The target is a SnoaL-like domain-containing protein from Intrasporangium.

Target sequence: MLADWVWRRQVAKVHAAFEALDADRLVQFWPDDVVVEFQPGTPMAGEWRGRAEVTALFRALFAQNVSLRATLHHVAVQRPWSPTGTCTALVEWSAVERGRDGHTLDVRLVSVAELRHWKTVRTRDFFFDVPGVAAHFATVDLPPRQATAPATPTAA

Starting binder sequence: MSLEDEIKELLEKLFKKVDKVQEEDDDDESFTKLQSKALKAASELSSSDPEERKKGLETLKEIINS

Computed backbone of the complex, before any changes:
């Protein structure tokens, strides 16, 4: 199906930044107020707010790896086109990450991405192997994050 | 080469052009409009209605030739 092929191409660009271990490339088009959220039970659990915080996070996580190989399994997009670029994508993929300490992580995950203007405004990652993720990143010194409430009331 | 394969080649050219706009101009409005138009064309080309497929092909050609 042509729509599926198009969306797999778009996701492949994101996965290429992961495979390059290039945090700046990953976030280069993300808005300043992007939010990244990770599943509980991982060292990076919870919300990371703003492009500066998110970039620092990915630099720290990528620095643990000597390589990362991404495999895309499925893409489901709630609204695959819109005039404003507003949609939600569910991406099932796997990452094989070889750490600098010789630890190898082979994890399947689902990333839920919210887009506006075709740019990532929020991601939420769910891992099939939480203990494996925790072990792979156990020694990583995570950057600071702001002490901000997880939900902020929206003004109309 | 099938018709579907030919359309995929045109779509690849289209999205390479969209990618260049995003990378070179850093203009959110231009990128958003072009990407929305490109994705709409892909949706029209996937339609069971021959008239929708014609619209999608016309839009695809316009973007590639612009």
């Amino acid at each position: 199906m042509l729509a599926d092929w198009v969306w797999r191409r778009q996701v492949a660009k994101v996965h290429a930044a992961f495979e390059a271990l290039d945090a700046d490339r990953l976030v280069q088009f993300w808005p300043d107020d992007v939010v990244v959220e990770f599943q509980p039970g991982t060292p990076m659990a919870g919300e990371w707010r703003g492009r500066a915080e998110v970039t620092a996070l990915f630099r720290a996580l990528f620095a643990q790896n000597v390589s990362l190989r991404a495999t895309l399994h499925h893409v489901a997009v709630q609204r695959p086109w819109s005039p404003t670029g507003t949609c939600t994508a569910l991406v099932e993929w796997s990452a094989v990450e070889r750490g600098r300490d010789g630890h190898t992580l082979d994890v399947r995950l689902v990333s839920v991405a919210e887009l506006r203007h075709w740019k990532t405004v929020r991601t939420r990652d769910f891992f099939f192997d939480v203990p494996g993720v925790a072990a792979h990143f156990a020694t990583v010194d995570l950057p600071p994050r702001q002490a901000t409430a997880p939900a902020t009331p929206t003004a109309a | 080469m099938s018709l579907e394969d030919e359309i995929k080649e045109l779509l690849e050219k289209l999205f390479k052009k969209v990618d260049k706009v995003q990378e070179e101009d850093d203009d959110d409005e231009s990128f958003t409009k072009l990407q929305s138009k490109a994705l709409k064309a892909a949706s029209e080309l996937s339609s069971s209605d021959p008239e929708e497929r014609k619209k999608g092909l016309e839009t695809l050609k316009e973007i590639i030739n612009s």

All structures and binding effects described here were computed by a model, and none should be taken as an experimental finding.

## Round 1: Phe31 to Trp

Binding to the target was predicted to be preserved when Phe31, in the binder's second helix, became Trp. The phenyl ring had rested against target Trp118, and the larger indole kept that contact while reaching target Lys119. Small contacts came and went elsewhere along the interface. The site evidently had room for a bigger aromatic ring, but with no clear gain the starting design remained the baseline.

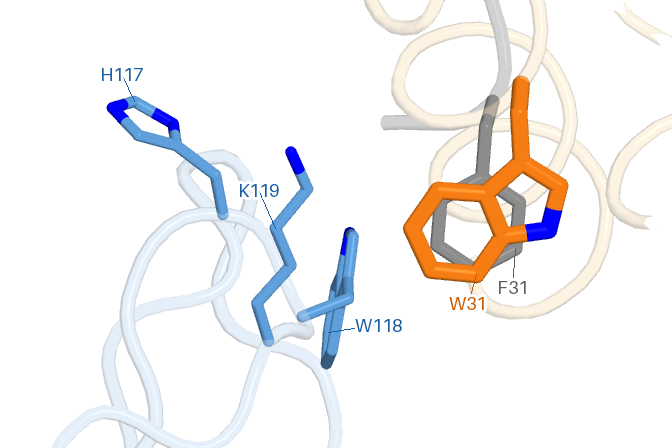
Phe31 to Trp beside target His117, Trp118 and Lys119, with the old side chain in gray, the new one in orange and target residues in blue. Each close-up shows one of several predicted models, with close polar atoms joined by dashes; a bond that most other predictions lack is treated as absent in the text.

## Round 2: Ser43 to Glu

Carrying Ser43 to Glu, the binder was expected to attach more firmly. Serine, farther along the second helix, had only grazed target Trp81, whereas glutamate lay against both Pro80 and Trp81 in that target loop. No salt bridge appeared, so the benefit probably came from reach: glutamate's methylene groups can cover a ring while its carboxylate stays in water. This design became the baseline.

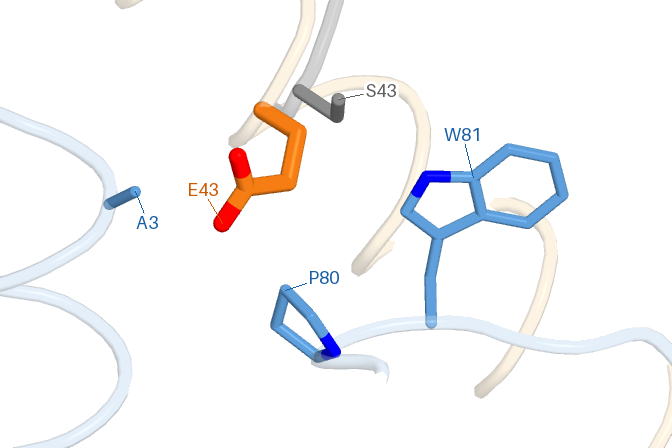
Ser43 to Glu, shown with target Ala3, Pro80 and Trp81.

## Round 3: Ser46 to Leu

Once Ser46 was changed to Leu, the design became a weaker binder in the prediction. The serine, in the second helix, had hydrogen bonded to the backbone of target Ala3. Leucine gave that up for nonpolar contacts with target Leu2, Ala3 and Trp81, while binder Thr32, Ser36 and Lys40 each lost a contact with the target. The added bulk may have nudged the helix out of place. Ser46 was kept.

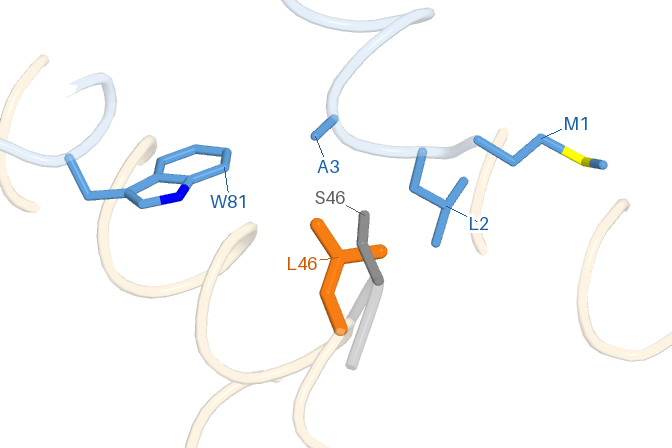
Ser46 to Leu, shown with target Met1, Leu2, Ala3 and Trp81.

## Round 4: Ala42 to Glu

For the Ala42 to Glu variant, the computed binding was far weaker than the baseline's. Alanine's methyl group had sat against target Val6, and with glutamate there the model could not place the binder reliably. That left no new contacts to inspect, but a long, charged side chain probably could neither fit nor stay hydrated against this nonpolar part of the target helix. The substitution was dropped.

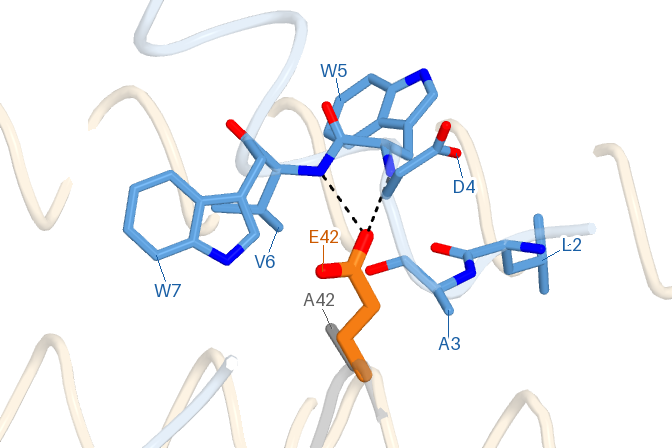
Ala42 to Glu, shown with the target stretch from Leu2 to Trp7.

## Round 5: Ser36 to Ile

When Ser36 to Ile was introduced, predicted binding declined sharply. This serine, in the second helix, had nestled against target Pro83 and Trp118, hydrogen bonding to Trp118 and to the backbone of Ser82 and Pro83. The isoleucine variant gave no trustworthy arrangement of the complex. Isoleucine has no hydroxyl and branches close to the backbone, so both lost hydrogen bonds and crowding are plausible causes. Ser36 stayed.

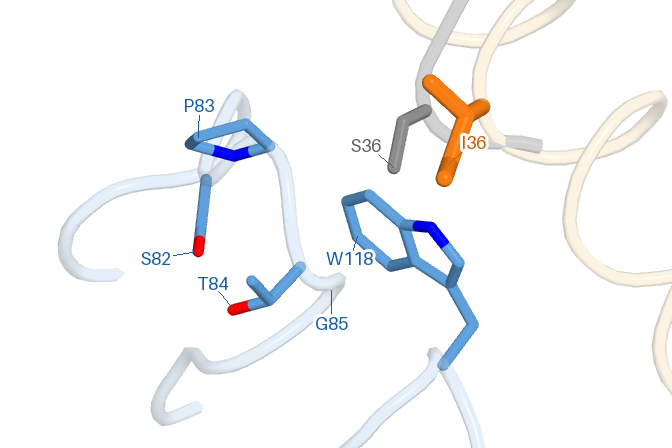
Ser36 to Ile, shown with target Ser82, Pro83, Thr84, Gly85 and Trp118.

## Round 6: Lys40 to Asp

Modelled binding was impaired by Lys40 to Asp. The lysine had stretched from the second helix to lie against target Trp81, while the short aspartate made no lasting contact with the target. Lysine's long chain and positive charge both suit an indole ring, although this contact had also vanished in round 1 without apparent cost, so its loss may not be the whole explanation. The baseline was unchanged.

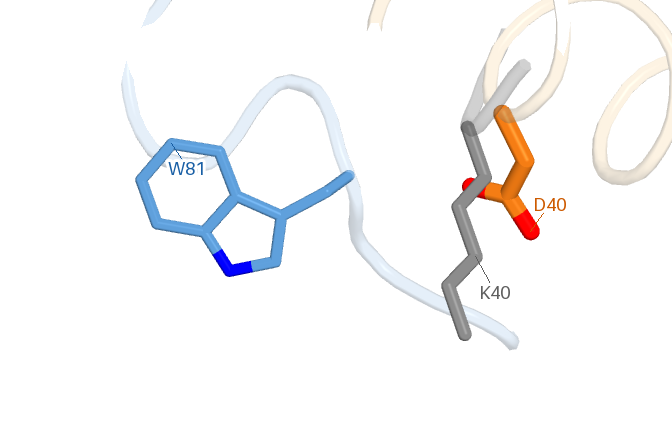
Lys40 to Asp, shown with target Trp81.

## Round 7: Leu39 to Met

With Leu39 changed to Met, the binder was predicted to attach far more firmly. Leucine had projected from the second helix into a cluster of target tryptophans, Trp7, Trp81 and Trp118. Methionine kept them all and also reached target Val6, probably because its flexible, unbranched chain could thread farther between the rings, where sulfur is also a good partner.

The first helix gained contacts too, with binder Glu12 against target Trp5, Phe15 against Arg9 and Asp19 against Lys13, while Thr32 and Ser36 gave up some of theirs. The Met39 design became the baseline.

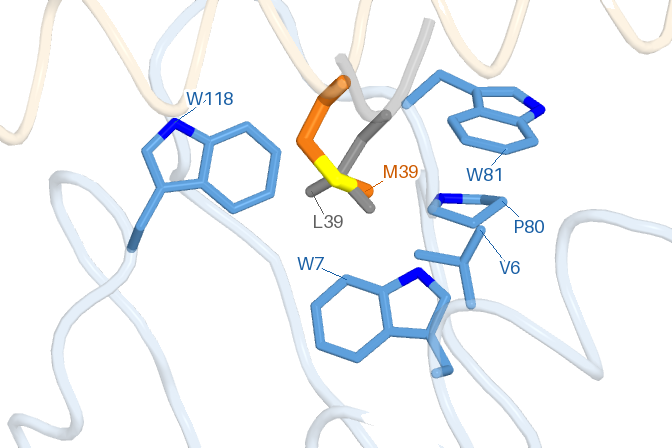
Leu39 to Met, shown with target Val6, Trp7, Pro80, Trp81 and Trp118.

## Round 8: Glu12 to Ile, Gln22 to Leu, Glu43 to Tyr

Once Glu12 to Ile, Gln22 to Leu and Glu43 to Tyr were introduced together, the design became a much weaker binder in the model. In the first helix, Ile12 still touched target Trp5 and Arg9 but could not form glutamate's salt bridge to Arg9, and binder Asp19 lost its bridge to that arginine as well. Leu22 met target Phe29 just as glutamine had.

Tyr43 kept the contact with target Trp81, added Ala3 and Pro80, and hydrogen bonded to Trp7. Leaving Arg9 without its acidic partners may have outweighed that broader footprint, but the substitutions could not be judged separately. None was kept.

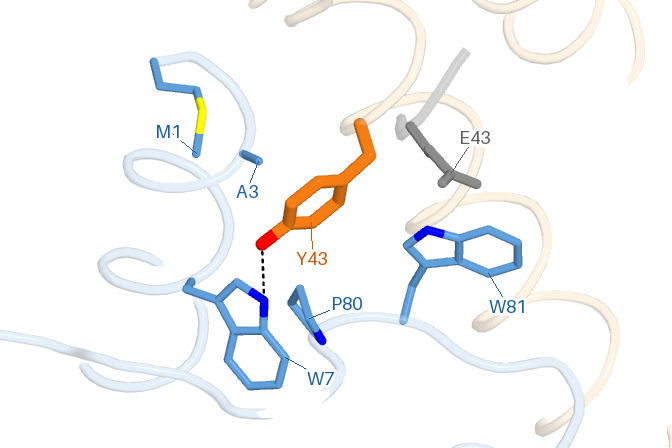
Glu43 to Tyr, shown with target Met1, Ala3, Trp7, Pro80 and Trp81.

## Round 9: Glu12 to Gln, Glu23 to Tyr, Phe31 to Met

For the variant combining Glu12 to Gln, Glu23 to Tyr and Phe31 to Met, the expected binding was far below the baseline's. Neutral Gln12 lost the salt bridge and only brushed target Trp5 and Arg9. Met31 came away from target Trp118 and Lys119, where the phenyl ring had rested.

Tyr23, in the first helix, turned a glancing contact with target Phe29 into a fuller one and hydrogen bonded to target Gln28. Losing the charge at 12, the ring at 31, or both could account for the decline, and the set was discarded.

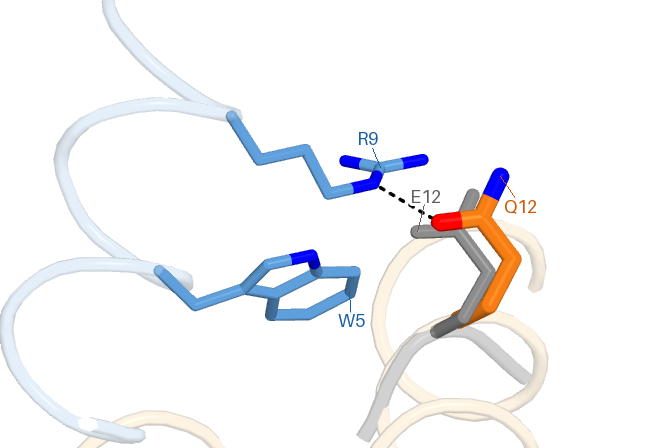
Glu12 to Gln, shown with target Trp5 and Arg9.

## Round 10: Glu12 to Ile, Met39 to Arg, Glu43 to Gln

When Glu12 to Ile, Met39 to Arg and Glu43 to Gln entered the baseline together, computed binding fell steeply. The model found no convincing way to seat the binder, so any explanation rests on the old contacts. Ile12 removed the partner of target Arg9, Arg39 put a charge where methionine had nestled among the target's tryptophans, and Gln43 neutralized the side chain beside target Trp81. The first two looked the likelier causes, though neither was isolated. Nothing was carried forward.

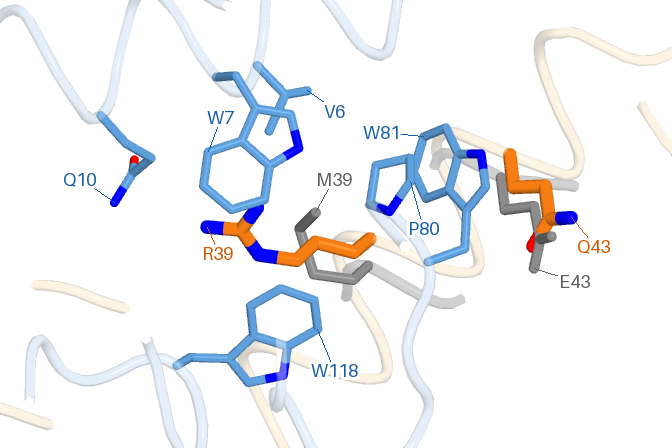
Met39 to Arg and Glu43 to Gln, shown with target Val6, Trp7, Gln10, Pro80, Trp81 and Trp118.

## Round 11: Gln35 to Met

Predicted binding was essentially preserved under Gln35 to Met. Both side chains extended from the second helix to lie against target Trp118, and no other contact changed. The two are similar in length, which suggested that covering the ring mattered more here than having a polar or nonpolar tip. The baseline kept Gln35.

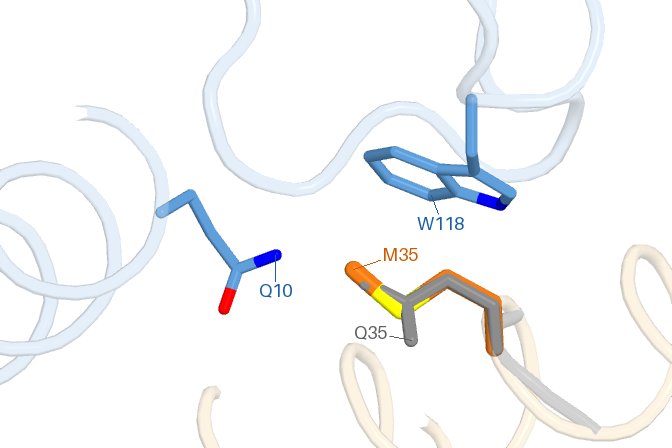
Gln35 to Met, shown with target Gln10 and Trp118.

## Round 12: Leu11 to Phe

Carrying Leu11 to Phe, the binder was expected to attach much less firmly. From the first helix, phenylalanine touched the same target residues as leucine, Leu2 and Trp5. Farther along, however, binder Asp19 lost its salt bridge to target Arg9 and its contact with Lys13, while target Leu2 traded binder Ser46 for Leu45. The rigid ring may have wedged the helices into a poorer alignment. Leu11 was retained.

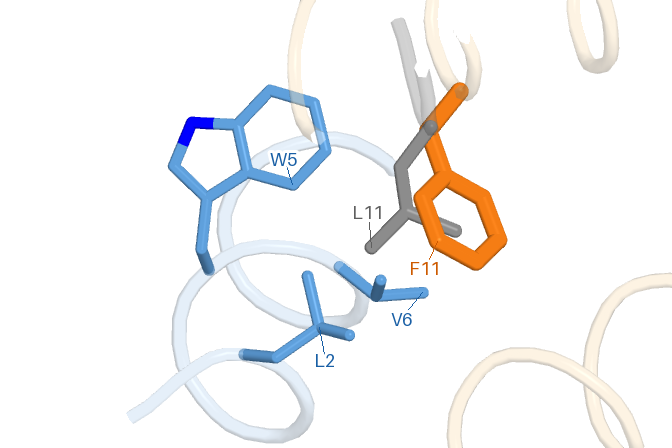
Leu11 to Phe, shown with target Leu2, Trp5 and Val6.

## Round 13: Glu12 to Lys

Once Glu12 became Lys, the design was a far weaker binder by prediction. Lysine still lay against target Trp5 but lost both the salt bridge and the close contact with Arg9, which would be expected to repel it. This substitution isolated position 12 and agreed with the combinations containing Ile or Gln there, pointing to a need for negative charge opposite the arginine. Glu12 stayed.

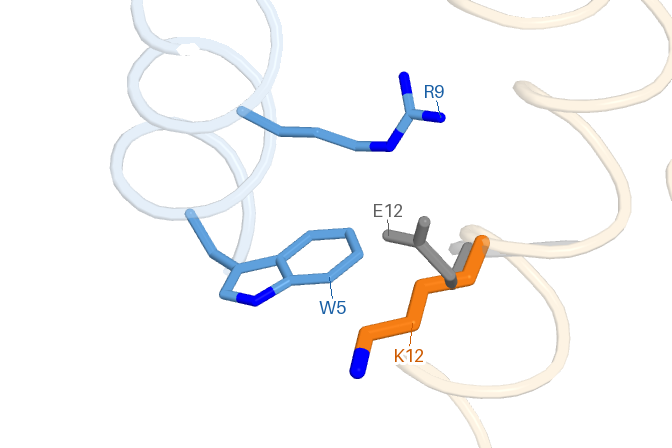
Glu12 to Lys, shown with target Trp5 and Arg9.

## Round 14: Met39 to Val

For the Met39 to Val variant, modelled binding was much weaker than the baseline's. Valine still touched target Trp81 and Trp118 but fell short of Val6 and Trp7. Nonpolar character alone was apparently not enough, since the preference for methionine over both leucine and valine matched its longer reach into the cluster. Met39 was kept.

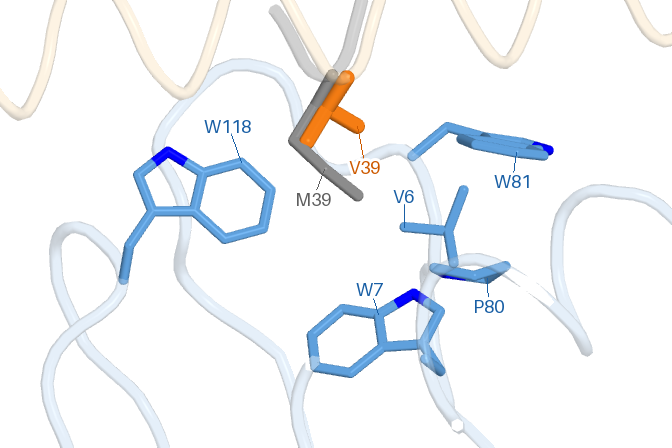
Met39 to Val, shown with target Val6, Trp7, Pro80, Trp81 and Trp118.

## Round 15: Lys8 to Met, Glu23 to Leu, Ser36 to Phe

When Lys8 to Met, Glu23 to Leu and Ser36 to Phe were introduced together, predicted binding declined greatly. In the first helix, Met8 kept lysine's contact with target Trp5 but lost Leu2, and Leu23 settled more fully against target Phe29. Phe36 spread over target Trp81, Ser82, Pro83 and Trp118 at the cost of serine's hydrogen bonds.

Binder Thr32 gained hydrogen bonds to target His117 and Trp118, but Glu12 no longer lay closely against Trp5 and Arg9. Bulk at 36 was a reasonable suspect given round 5, although this combination could not establish it. The baseline stood.

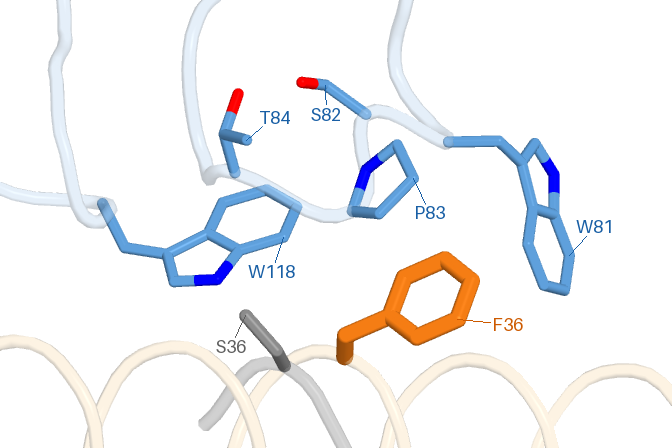
Ser36 to Phe, shown with target Trp81, Ser82, Pro83, Thr84 and Trp118.

## Round 16: Glu4 to Met, Phe31 to Trp, Glu58 to Lys

Computed binding improved under the combination of Glu4 to Met, Phe31 to Trp and Glu58 to Lys. Near the start of the first helix, Glu4 had merely skimmed target Met1, whereas methionine made a nonpolar contact with target Leu2. Trp31 touched target Trp118 and Lys119 as phenylalanine had, and position 58, in the third helix, stayed clear of the target before and after.

Met4 offered the most visible explanation, especially as Trp31 alone had been neutral in the starting design, but the credit could not be assigned to any one substitution. All three passed into the new baseline.

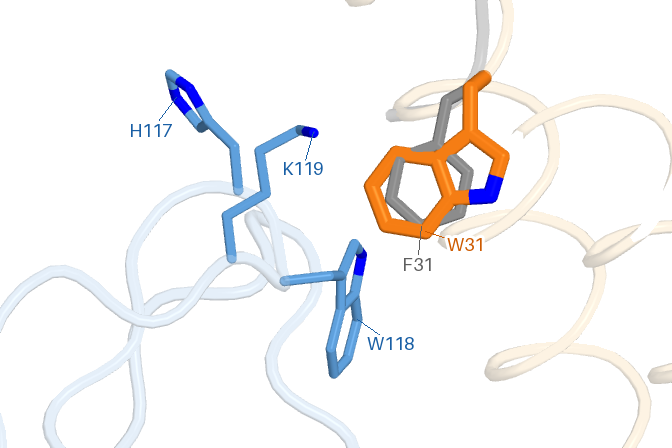
Phe31 to Trp, shown with target His117, Trp118 and Lys119.

## Round 17: Gln35 to Met

Carrying Gln35 to Met, the updated baseline was predicted to attach with about equal firmness. Methionine again took over glutamine's contact with target Trp118 and added nothing else. Even with tryptophan one turn away at binder position 31, the site seemed indifferent to this exchange, and Gln35 remained.

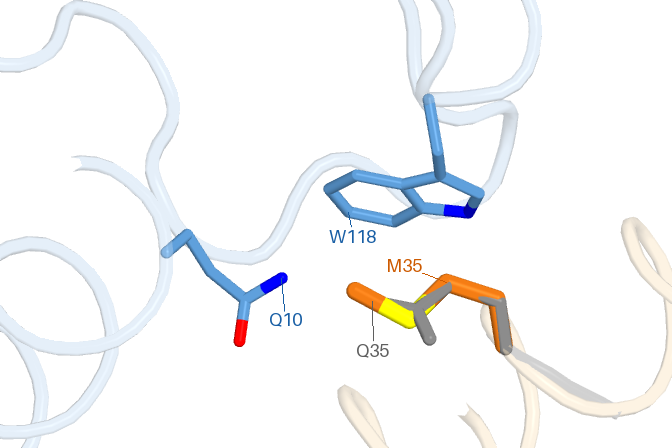
Gln35 to Met in the Trp31 background, shown with target Gln10 and Trp118.

## The resulting design

The best design was the round 16 baseline, which combined Glu4 to Met, Phe31 to Trp, Leu39 to Met, Ser43 to Glu and Glu58 to Lys. It was predicted to bind far better than the starting design, and its interface was modelled with confidence.

Final binder sequence: MSLMDEIKELLEKLFKKVDKVQEEDDDDESWTKLQSKAMKAAEELSSSDPEERKKGLKTLKEIINS

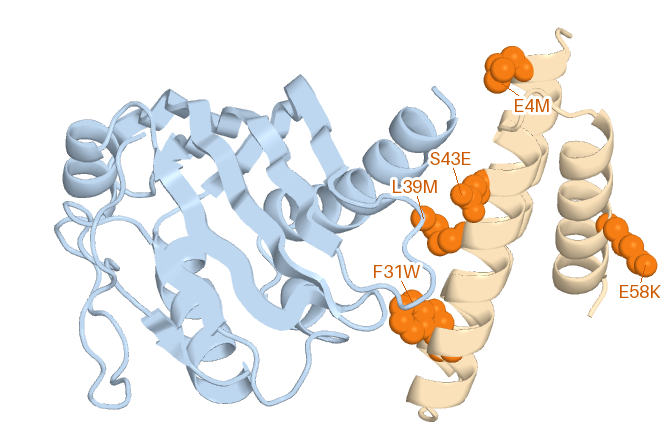
The whole final complex, with the target in pale blue, the binder in pale orange and the side chains that differ from the start as orange spheres.

## What this target wants from a binder

On the binder's second helix, the predictions favored a long, flexible, nonpolar side chain at 39, with methionine reaching target Val6, Trp7, Trp81 and Trp118. Around it they favored small residues, Ser36 and Ser46 with their hydroxyls and Ala42 with its methyl, and longer ones, Lys40 and Glu43, near target Trp81. Beside target Trp118, either Phe or Trp served at 31, and either Gln or Met at 35.

On the first helix, the predictions favored Glu12 opposite target Arg9 and a leucine at 11 against target Leu2 and Trp5. Met4 joined that nonpolar patch, though it was tested only in combination. Binder Asp19 paired with target Arg9 and Lys13, and Asp28 in the second helix with Lys119, but neither was varied.

The models disfavored removing or reversing the charge at 12, shortening 39 or 40, placing a charge at 42, and adding bulk at 11, 36 or 46. Several variants touched more of the target yet were predicted to bind worse, so extra contact appeared to help only when the existing salt bridges and close fit survived.